# Nanobody mutations at the surface of a phage protein

The target was a phage protein, or possibly one domain of it.

Target sequence: MQLTIKNKDLNTLYRVLDKIKITNMRANRGRAKLLAKVVDKINEYAKDETDLIDMYAAKDKDDKFVIDEHKNIKLADPAKLDELNDLLNELADEEIVIKGGEYSKRFIDFLNFLEECEDEFTSSEIILIDNILEQFEESKKGE

Starting nanobody (VHH): QVQLQESGGGLVQPGGSLRLSCAASGTRLGISATGWYRQAPGKERELVASIYVKDDTEYAESVEGRFTISRDNVKNTLYLQMNSLKPEDTAMYYCRDHSHSSWGQGTQVTVSS

Modelled complex:
Amino acid sequence: MQLTIKNKDLNTLYRVLDKIKITNMRANRGRAKLLAKVVDKINEYAKDETDLIDMYAAKDKDDKFVIDEHKNIKLADPAKLDELNDLLNELADEEIVIKGGEYSKRFIDFLNFLEECEDEFTSSEIILIDNILEQFEESKKGE
Amino acid sequence: QVQLQESGGGLVQPGGSLRLSCAASGTRLGISATGWYRQAPGKERELVASIYVKDDTEYAESVEGRFTISRDNVKNTLYLQMNSLKPEDTAMYYCRDHSHSSWGQGTQVTVSS
């Protein structure tokens, strides 16, 4: 079992996983393993964002970012702002894969719970959940 | 659209400690210039602390050594740890995303005996 998630959706996925009330321990163990992998991917995404900004940021003689009067980070070349934003957007839209591996059965236990979940969700959370459940249905067809 | 929500304020005695939180959505705090501001009654908002990409920090002189700004990229949450609190720290505390010029609703900190 595996899930394909965009980088920009990882924090929403964390919030969904963190707020759902689960009393079924089989499903809870599945959530715990999925949470751990989501945290790893969030940290990877954050590092990649930081590396991009670091490449474009103006730096002083002490290698610190130069900050303007509005408390914004100055670019070394202001003409490259659109280039940086394009790269950040591309990174945000990048799809990453979360694989269950040895924990695939626990992921399935959680996903079965999620299909019946009664918690309240925002529109963005529902869209993400729907995408995940569609992937789950598609994985059943491949068996 | 950016939404910021502060919490953790309250009433505390001089010398006490509080930890403020600012949960964010619609923006990624880890790559934004973000900070804490405060406004005492009858005064202008003033910068308390800022945190930048790669965790570079900046503090107002009046709080340096007592307050610590930090963030959690997993929770997308900004923190202000306030130690050795003084009556002059009494204010409404706001978080701000400088990149989007967005403010939270504020959380009240009151330091009094």

The site combined a helical surface, including target Asn11, Tyr45, Glu49 and Thr50, with a loop bearing target Phe65, Ile67 and Lys71. Residues were numbered sequentially along each chain, without an antibody numbering scheme. Structures and outcomes were all computed, with each mutation's effect judged from a predicted interface and nothing measured. Every variant was built on the running best and compared with it.

## CDR1

Mutating binder Arg28 to Trp made the modelled interface deteriorate sharply, and the starting design was kept. Arginine had hydrogen-bonded to target Asn11, lain against Tyr45 and formed a salt bridge with Glu49. The tryptophan variant could not be placed reliably, so its contacts were unknown. Losing a flexible, charged partner for Glu49 may have contributed.

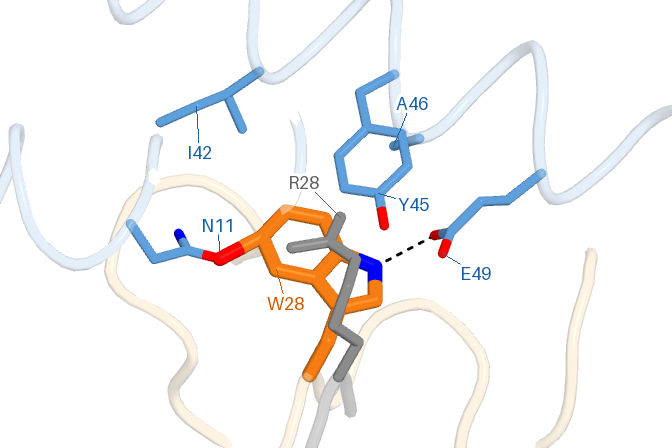
Binder Arg28 to Trp beside target Asn11, Tyr45 and Glu49, with the old side chain gray, the new one orange and target residues blue. The close-ups each come from a single predicted structure, whose polar contacts are dashed; the description keeps to bonds found in a majority of the models.

Changing binder Ala33 to Pro was favored by the calculation and gave a new running best. Alanine had only grazed target Lys71, whereas proline rested against target Asn72. Its compact ring probably suited the space beside this loop and may also have stiffened CDR1.

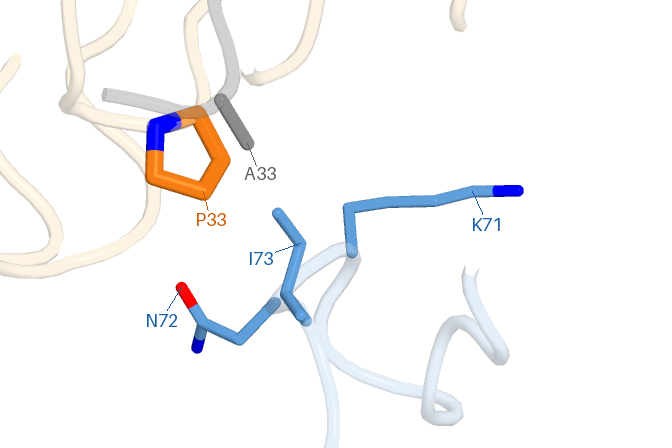
Binder Ala33 to Pro near target Lys71, Asn72 and Ile73.

With binder Ser32 changed to Tyr, the modelled interface improved again, and the mutation was carried forward. Serine had made no stable contact, and tyrosine only just reached target Leu88. Binder Ile31 exchanged target Ile53 and Leu88 for Ala46, and binder Val53 left target Ile73. Binder Tyr52 gained packing on target Lys71 and a hydrogen bond to its backbone. The benefit may have come from this resettling more than from the new ring's own contact.

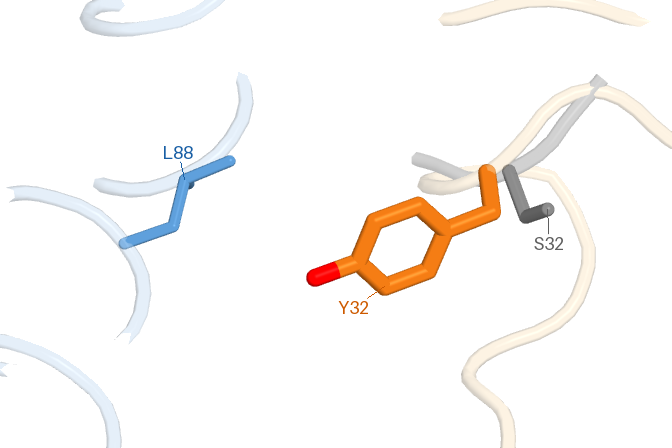
Binder Ser32 to Tyr near target Leu88.

## CDR3 and CDR1 beside the target loop

Binder His98 to Asn and Ser99 to Trp, made together, were favored and joined the running best. Asn98 retained histidine's packing and backbone hydrogen bond at target Lys71, adding a backbone hydrogen bond to target Asn72. Where serine had merely brushed Asn72, Trp99 bonded to it through the backbone, lay against target Leu81 and Leu84, and hydrogen-bonded to Asn85. Binder Pro33 also reached target Ile73, although some contacts elsewhere lapsed. An indole, largely nonpolar but with an NH donor, plausibly suited this mixed patch, but neither mutation could be credited separately.

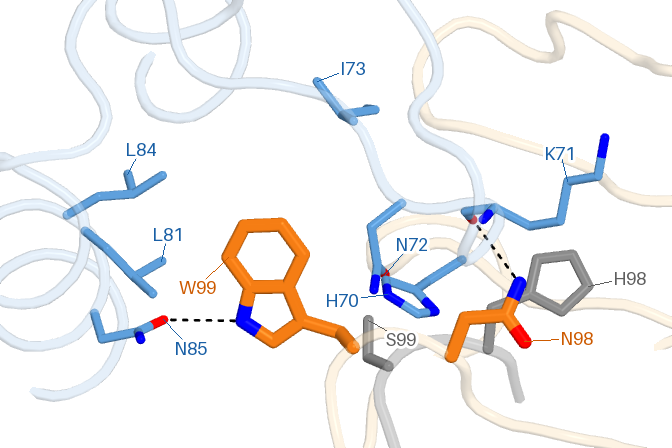
Binder His98 to Asn and Ser99 to Trp with target Lys71, Asn72, Leu81, Leu84 and Asn85.

The calculation strongly disfavored binder Pro33 to Leu, so proline stayed. Its packing against target Asn72 and Ile73 vanished, and leucine found no lasting partner. Binder Tyr52, Lys54 and Glu58 also lost packing along the target loop. Leucine may have been too large here, or unable to hold the backbone as proline did.

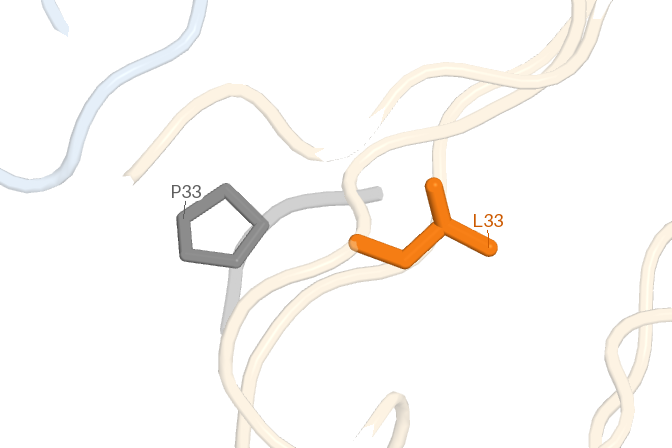
Binder Pro33 to Leu, with the old binder overlaid on the new pose and no target residue near enough to draw.

## The helical face

Replacing binder Val53 with Trp caused a large deterioration in the modelled interface and was not kept. Both side chains packed against target Thr50 and Phe65, so the extra bulk found no new partner. Meanwhile, binder Tyr52 left target Ile73, and binder Lys54 lost packing on target Thr50 and Asp54. The indole seemed to crowd its neighbors where helix and loop met.

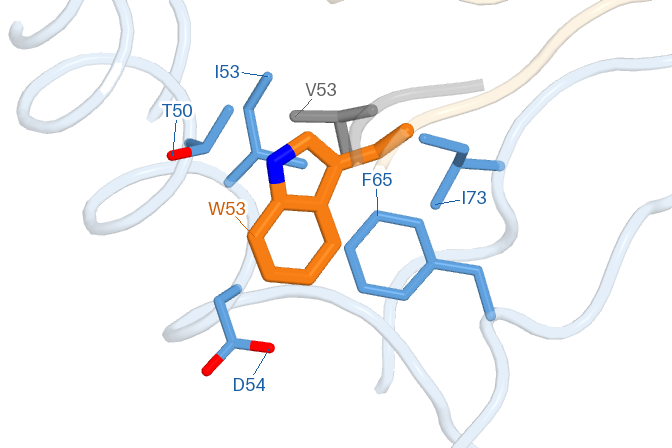
Binder Val53 to Trp among target Thr50, Ile53, Asp54, Phe65 and Ile73.

Binder Arg28 to Pro was disfavored, and arginine remained. Proline still touched target Tyr45 but could supply neither the hydrogen bond to Asn11 nor the salt bridge to Glu49, and packing by CDR2 also thinned. Together with the tryptophan result, this suggested that nonpolar contact could not replace arginine's reach and charge.

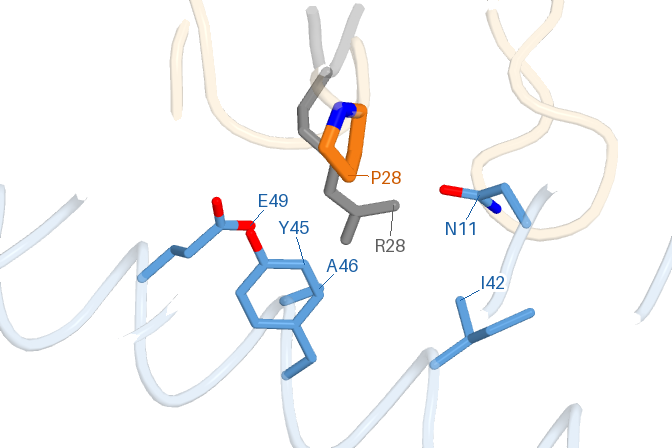
Binder Arg28 to Pro beside target Asn11, Tyr45 and Glu49.

## Around target Lys71

When binder Asn98 became Glu, the modelled interface deteriorated, and the variant was dropped. Glutamate kept the packing on target Lys71 and the backbone bond to Asn72, but lost the hydrogen bond to the Lys71 backbone and formed no salt bridge. Unlike histidine or asparagine, its carboxylate could not donate to a backbone carbonyl, which was a plausible cause.

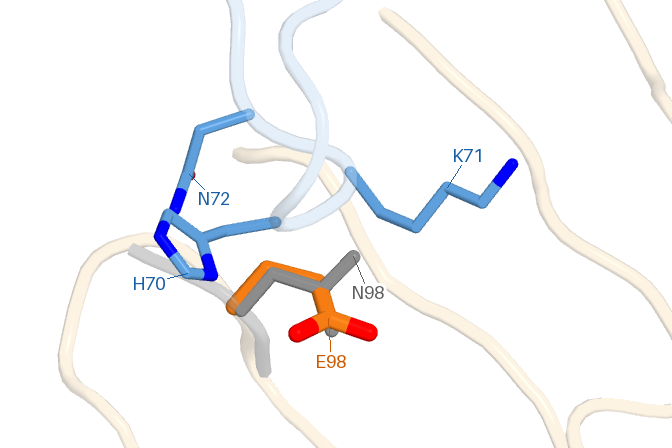
Binder Asn98 to Glu near target His70, Lys71 and Asn72.

The pair of binder Ser50 to Asp and Glu58 to Ser was disfavored and set aside. Glu58 had packed on target Lys71 and formed a salt bridge with it, and serine did neither. Asp50, like the serine before it, hardly reached that lysine. The relocated negative charge apparently did not replace the lost pairing, though the individual effects were unresolved.

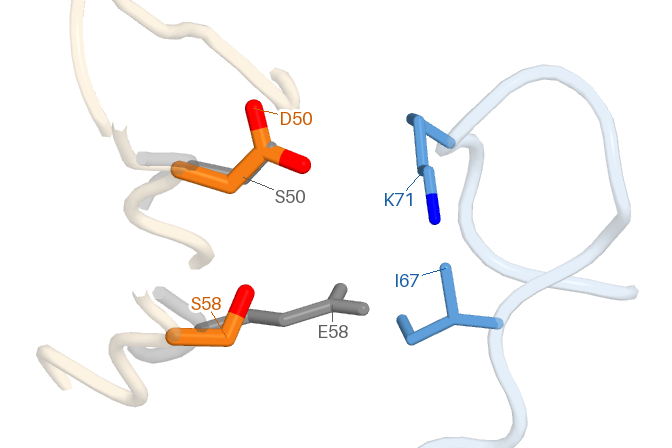
Binder Ser50 to Asp and Glu58 to Ser near target Ile67 and Lys71.

Binder Ser50 to Arg also made the modelled interface deteriorate, leaving the running best unchanged. Arginine turned a marginal contact with target Lys71 into real packing. It also placed like charges together, which may have outweighed the closer fit.

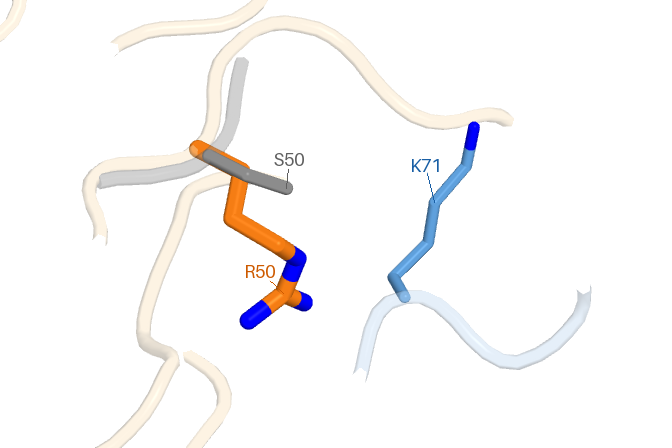
Binder Ser50 to Arg beside target Lys71.

The calculation disfavored binder Tyr52 to Leu, and tyrosine was retained. The aromatic side chain had spanned target Ile67, Lys71 and Ile73, while leucine reached only Ile67. Binder Lys54 also lost packing on target Thr50 and Asp54. A broad ring seemed better able to cover the loop's nonpolar surface.

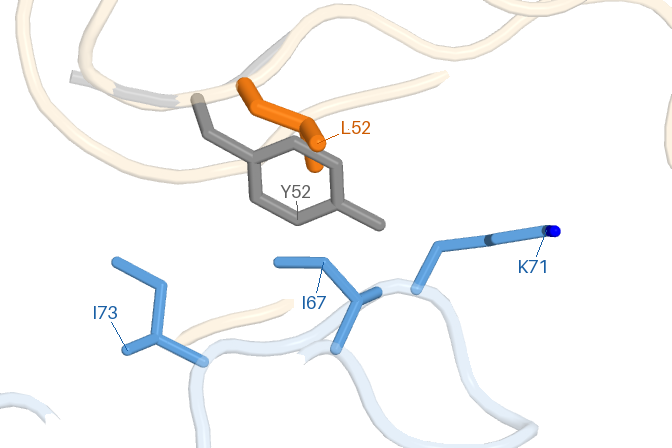
Binder Tyr52 to Leu with target Ile67, Lys71 and Ile73.

## The target loop and its flanking helices

Changing both binder Tyr32 and Ser50 to Gly was heavily disfavored, and neither mutation was kept. Tyr32, which by then packed on target Leu88, gave way to a glycine that only skimmed target Ile73. Position 50 lost its faint contact with target Lys71. Binder Pro33 and Val53 gained loop contacts, but Ile31 left target Ala46 and Tyr52 left target Lys71 and Ile73. Lost packing and greater backbone freedom could both have mattered.

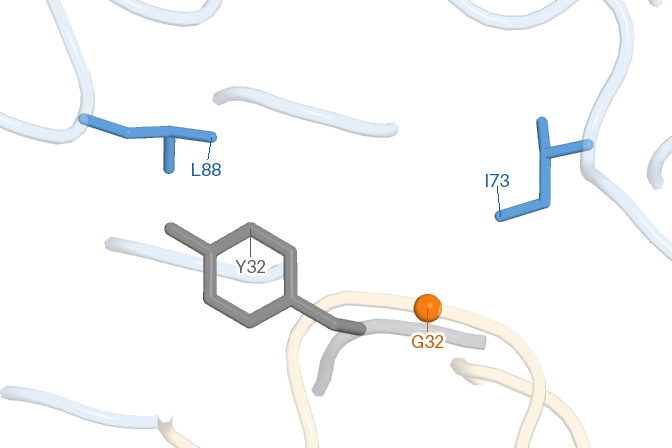
Binder Tyr32 to Gly near target Ile73 and Leu88.

Binder Arg96 to Lys left the modelled interface essentially unchanged, so the running best stood. Arginine had been at the edge of contact with target His70, and lysine made no persistent contact. That light touch appeared dispensable.

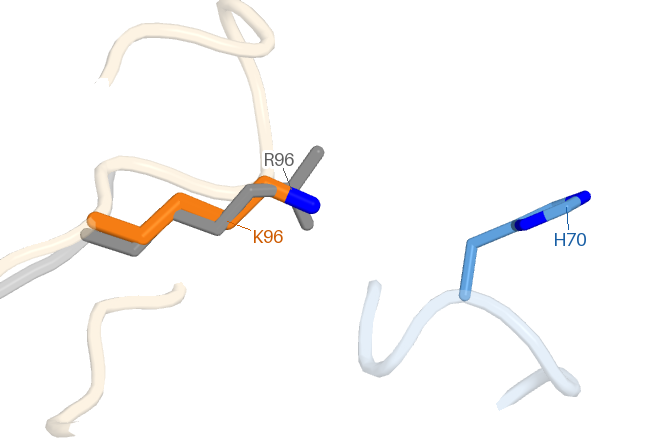
Binder Arg96 to Lys near target His70.

With binder Arg96 changed to Asn, the modelled interface deteriorated, and arginine again stayed. Asparagine also lacked a stable target contact, so direct contacts did not explain the difference from lysine. However, binder Asn98 gained a hydrogen bond to the target His70 backbone while losing its packing on Lys71 and backbone bond to Asn72. A long, positive side chain at position 96 may have helped position CDR3.

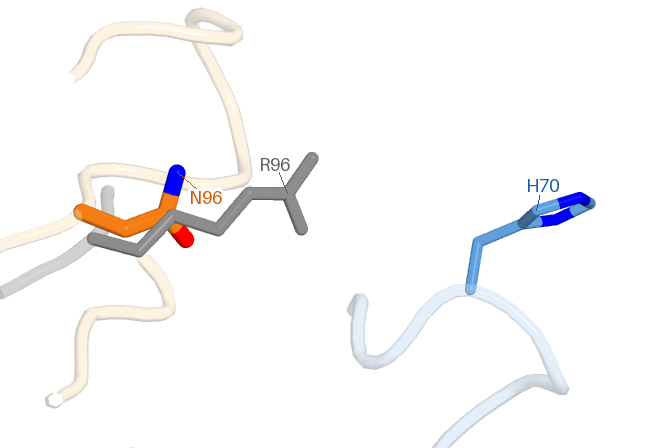
Binder Arg96 to Asn near target His70.

Binder Ile31 to Leu combined with Pro33 to Ala was disfavored and discarded. Isoleucine had packed on target Ala46 and Glu49, whereas leucine held no contact. Alanine only grazed the target loop where proline had packed. Binder Tyr32 gained target Ile53, but Arg28 lost packing on target Glu49 and Trp99 left target Leu81. Reversing the earlier proline gain probably contributed, leaving leucine's share uncertain.

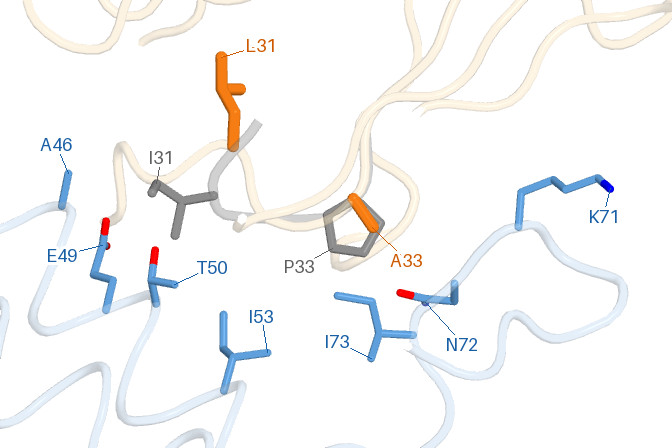
Binder Ile31 to Leu and Pro33 to Ala with target Ala46, Glu49, Lys71, Asn72 and Ile73.

Binder Asp56 to Glu together with Asn98 to Arg made little difference to the calculation and was not adopted. Position 56 remained peripheral, brushing target Phe65 and now Lys64. Arg98 preserved the packing and hydrogen bond at target Lys71, consistent with a preference for a donor there. Binder positions 98 and 99 lost their backbone bonds to target Asn72, while binder Tyr52 regained a hydrogen bond to the Lys71 backbone, perhaps in compensation.

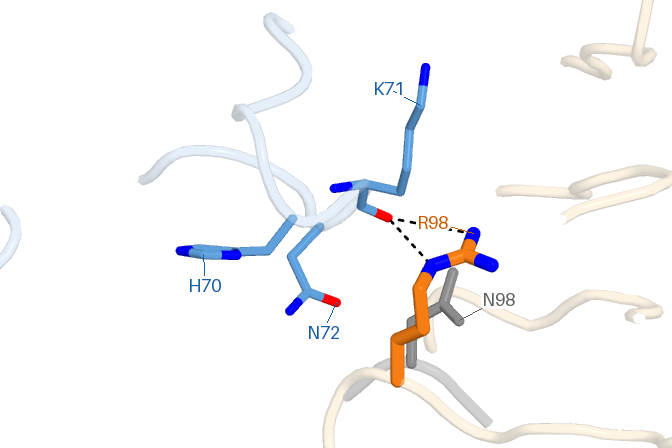
Binder Asn98 to Arg near target His70, Lys71 and Asn72.

## The whole interface

The best design carried Ser32 to Tyr, Ala33 to Pro, His98 to Asn and Ser99 to Trp. Its modelled interface was confidently predicted and greatly improved over the start.

Final sequence: QVQLQESGGGLVQPGGSLRLSCAASGTRLGIYPTGWYRQAPGKERELVASIYVKDDTEYAESVEGRFTISRDNVKNTLYLQMNSLKPEDTAMYYCRDNWHSSWGQGTQVTVSS

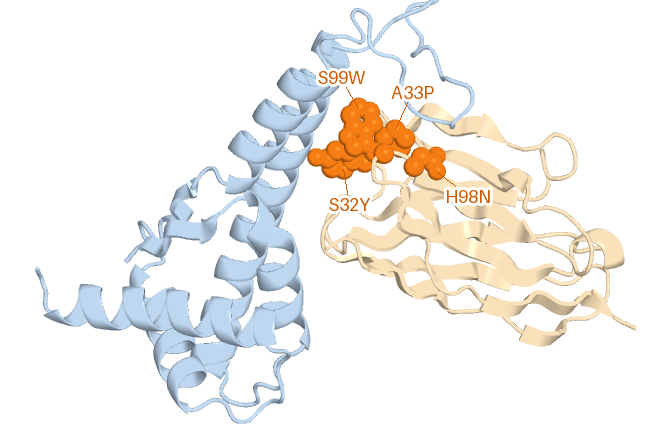
The final complex, with the target pale blue, the binder pale orange and side chains differing from the start as orange spheres.

On the target helices, the predictions favored binder Arg28 between target Asn11 and Glu49, compact Val53 against target Thr50, and aromatic Tyr32 near target Leu88. Binder Trp99 covered target Leu81 and Leu84, although it was only introduced as part of a pair. Binder Lys54 paired with target Asp54, and framework Asn73 and Val74 made backbone bonds to target Asn11, but these positions were never varied.

Along the target loop, the predictions favored proline at binder position 33, an aromatic ring at 52 and a hydrogen-bond donor at 98. They were also consistent with keeping an acid at 58 for target Lys71, serine at 50 and a long basic residue at 96. They argued against extra bulk at 33 or 53, nonpolar replacements at 28, arginine at 50, glutamate at 98, and paired glycines at 32 and 50.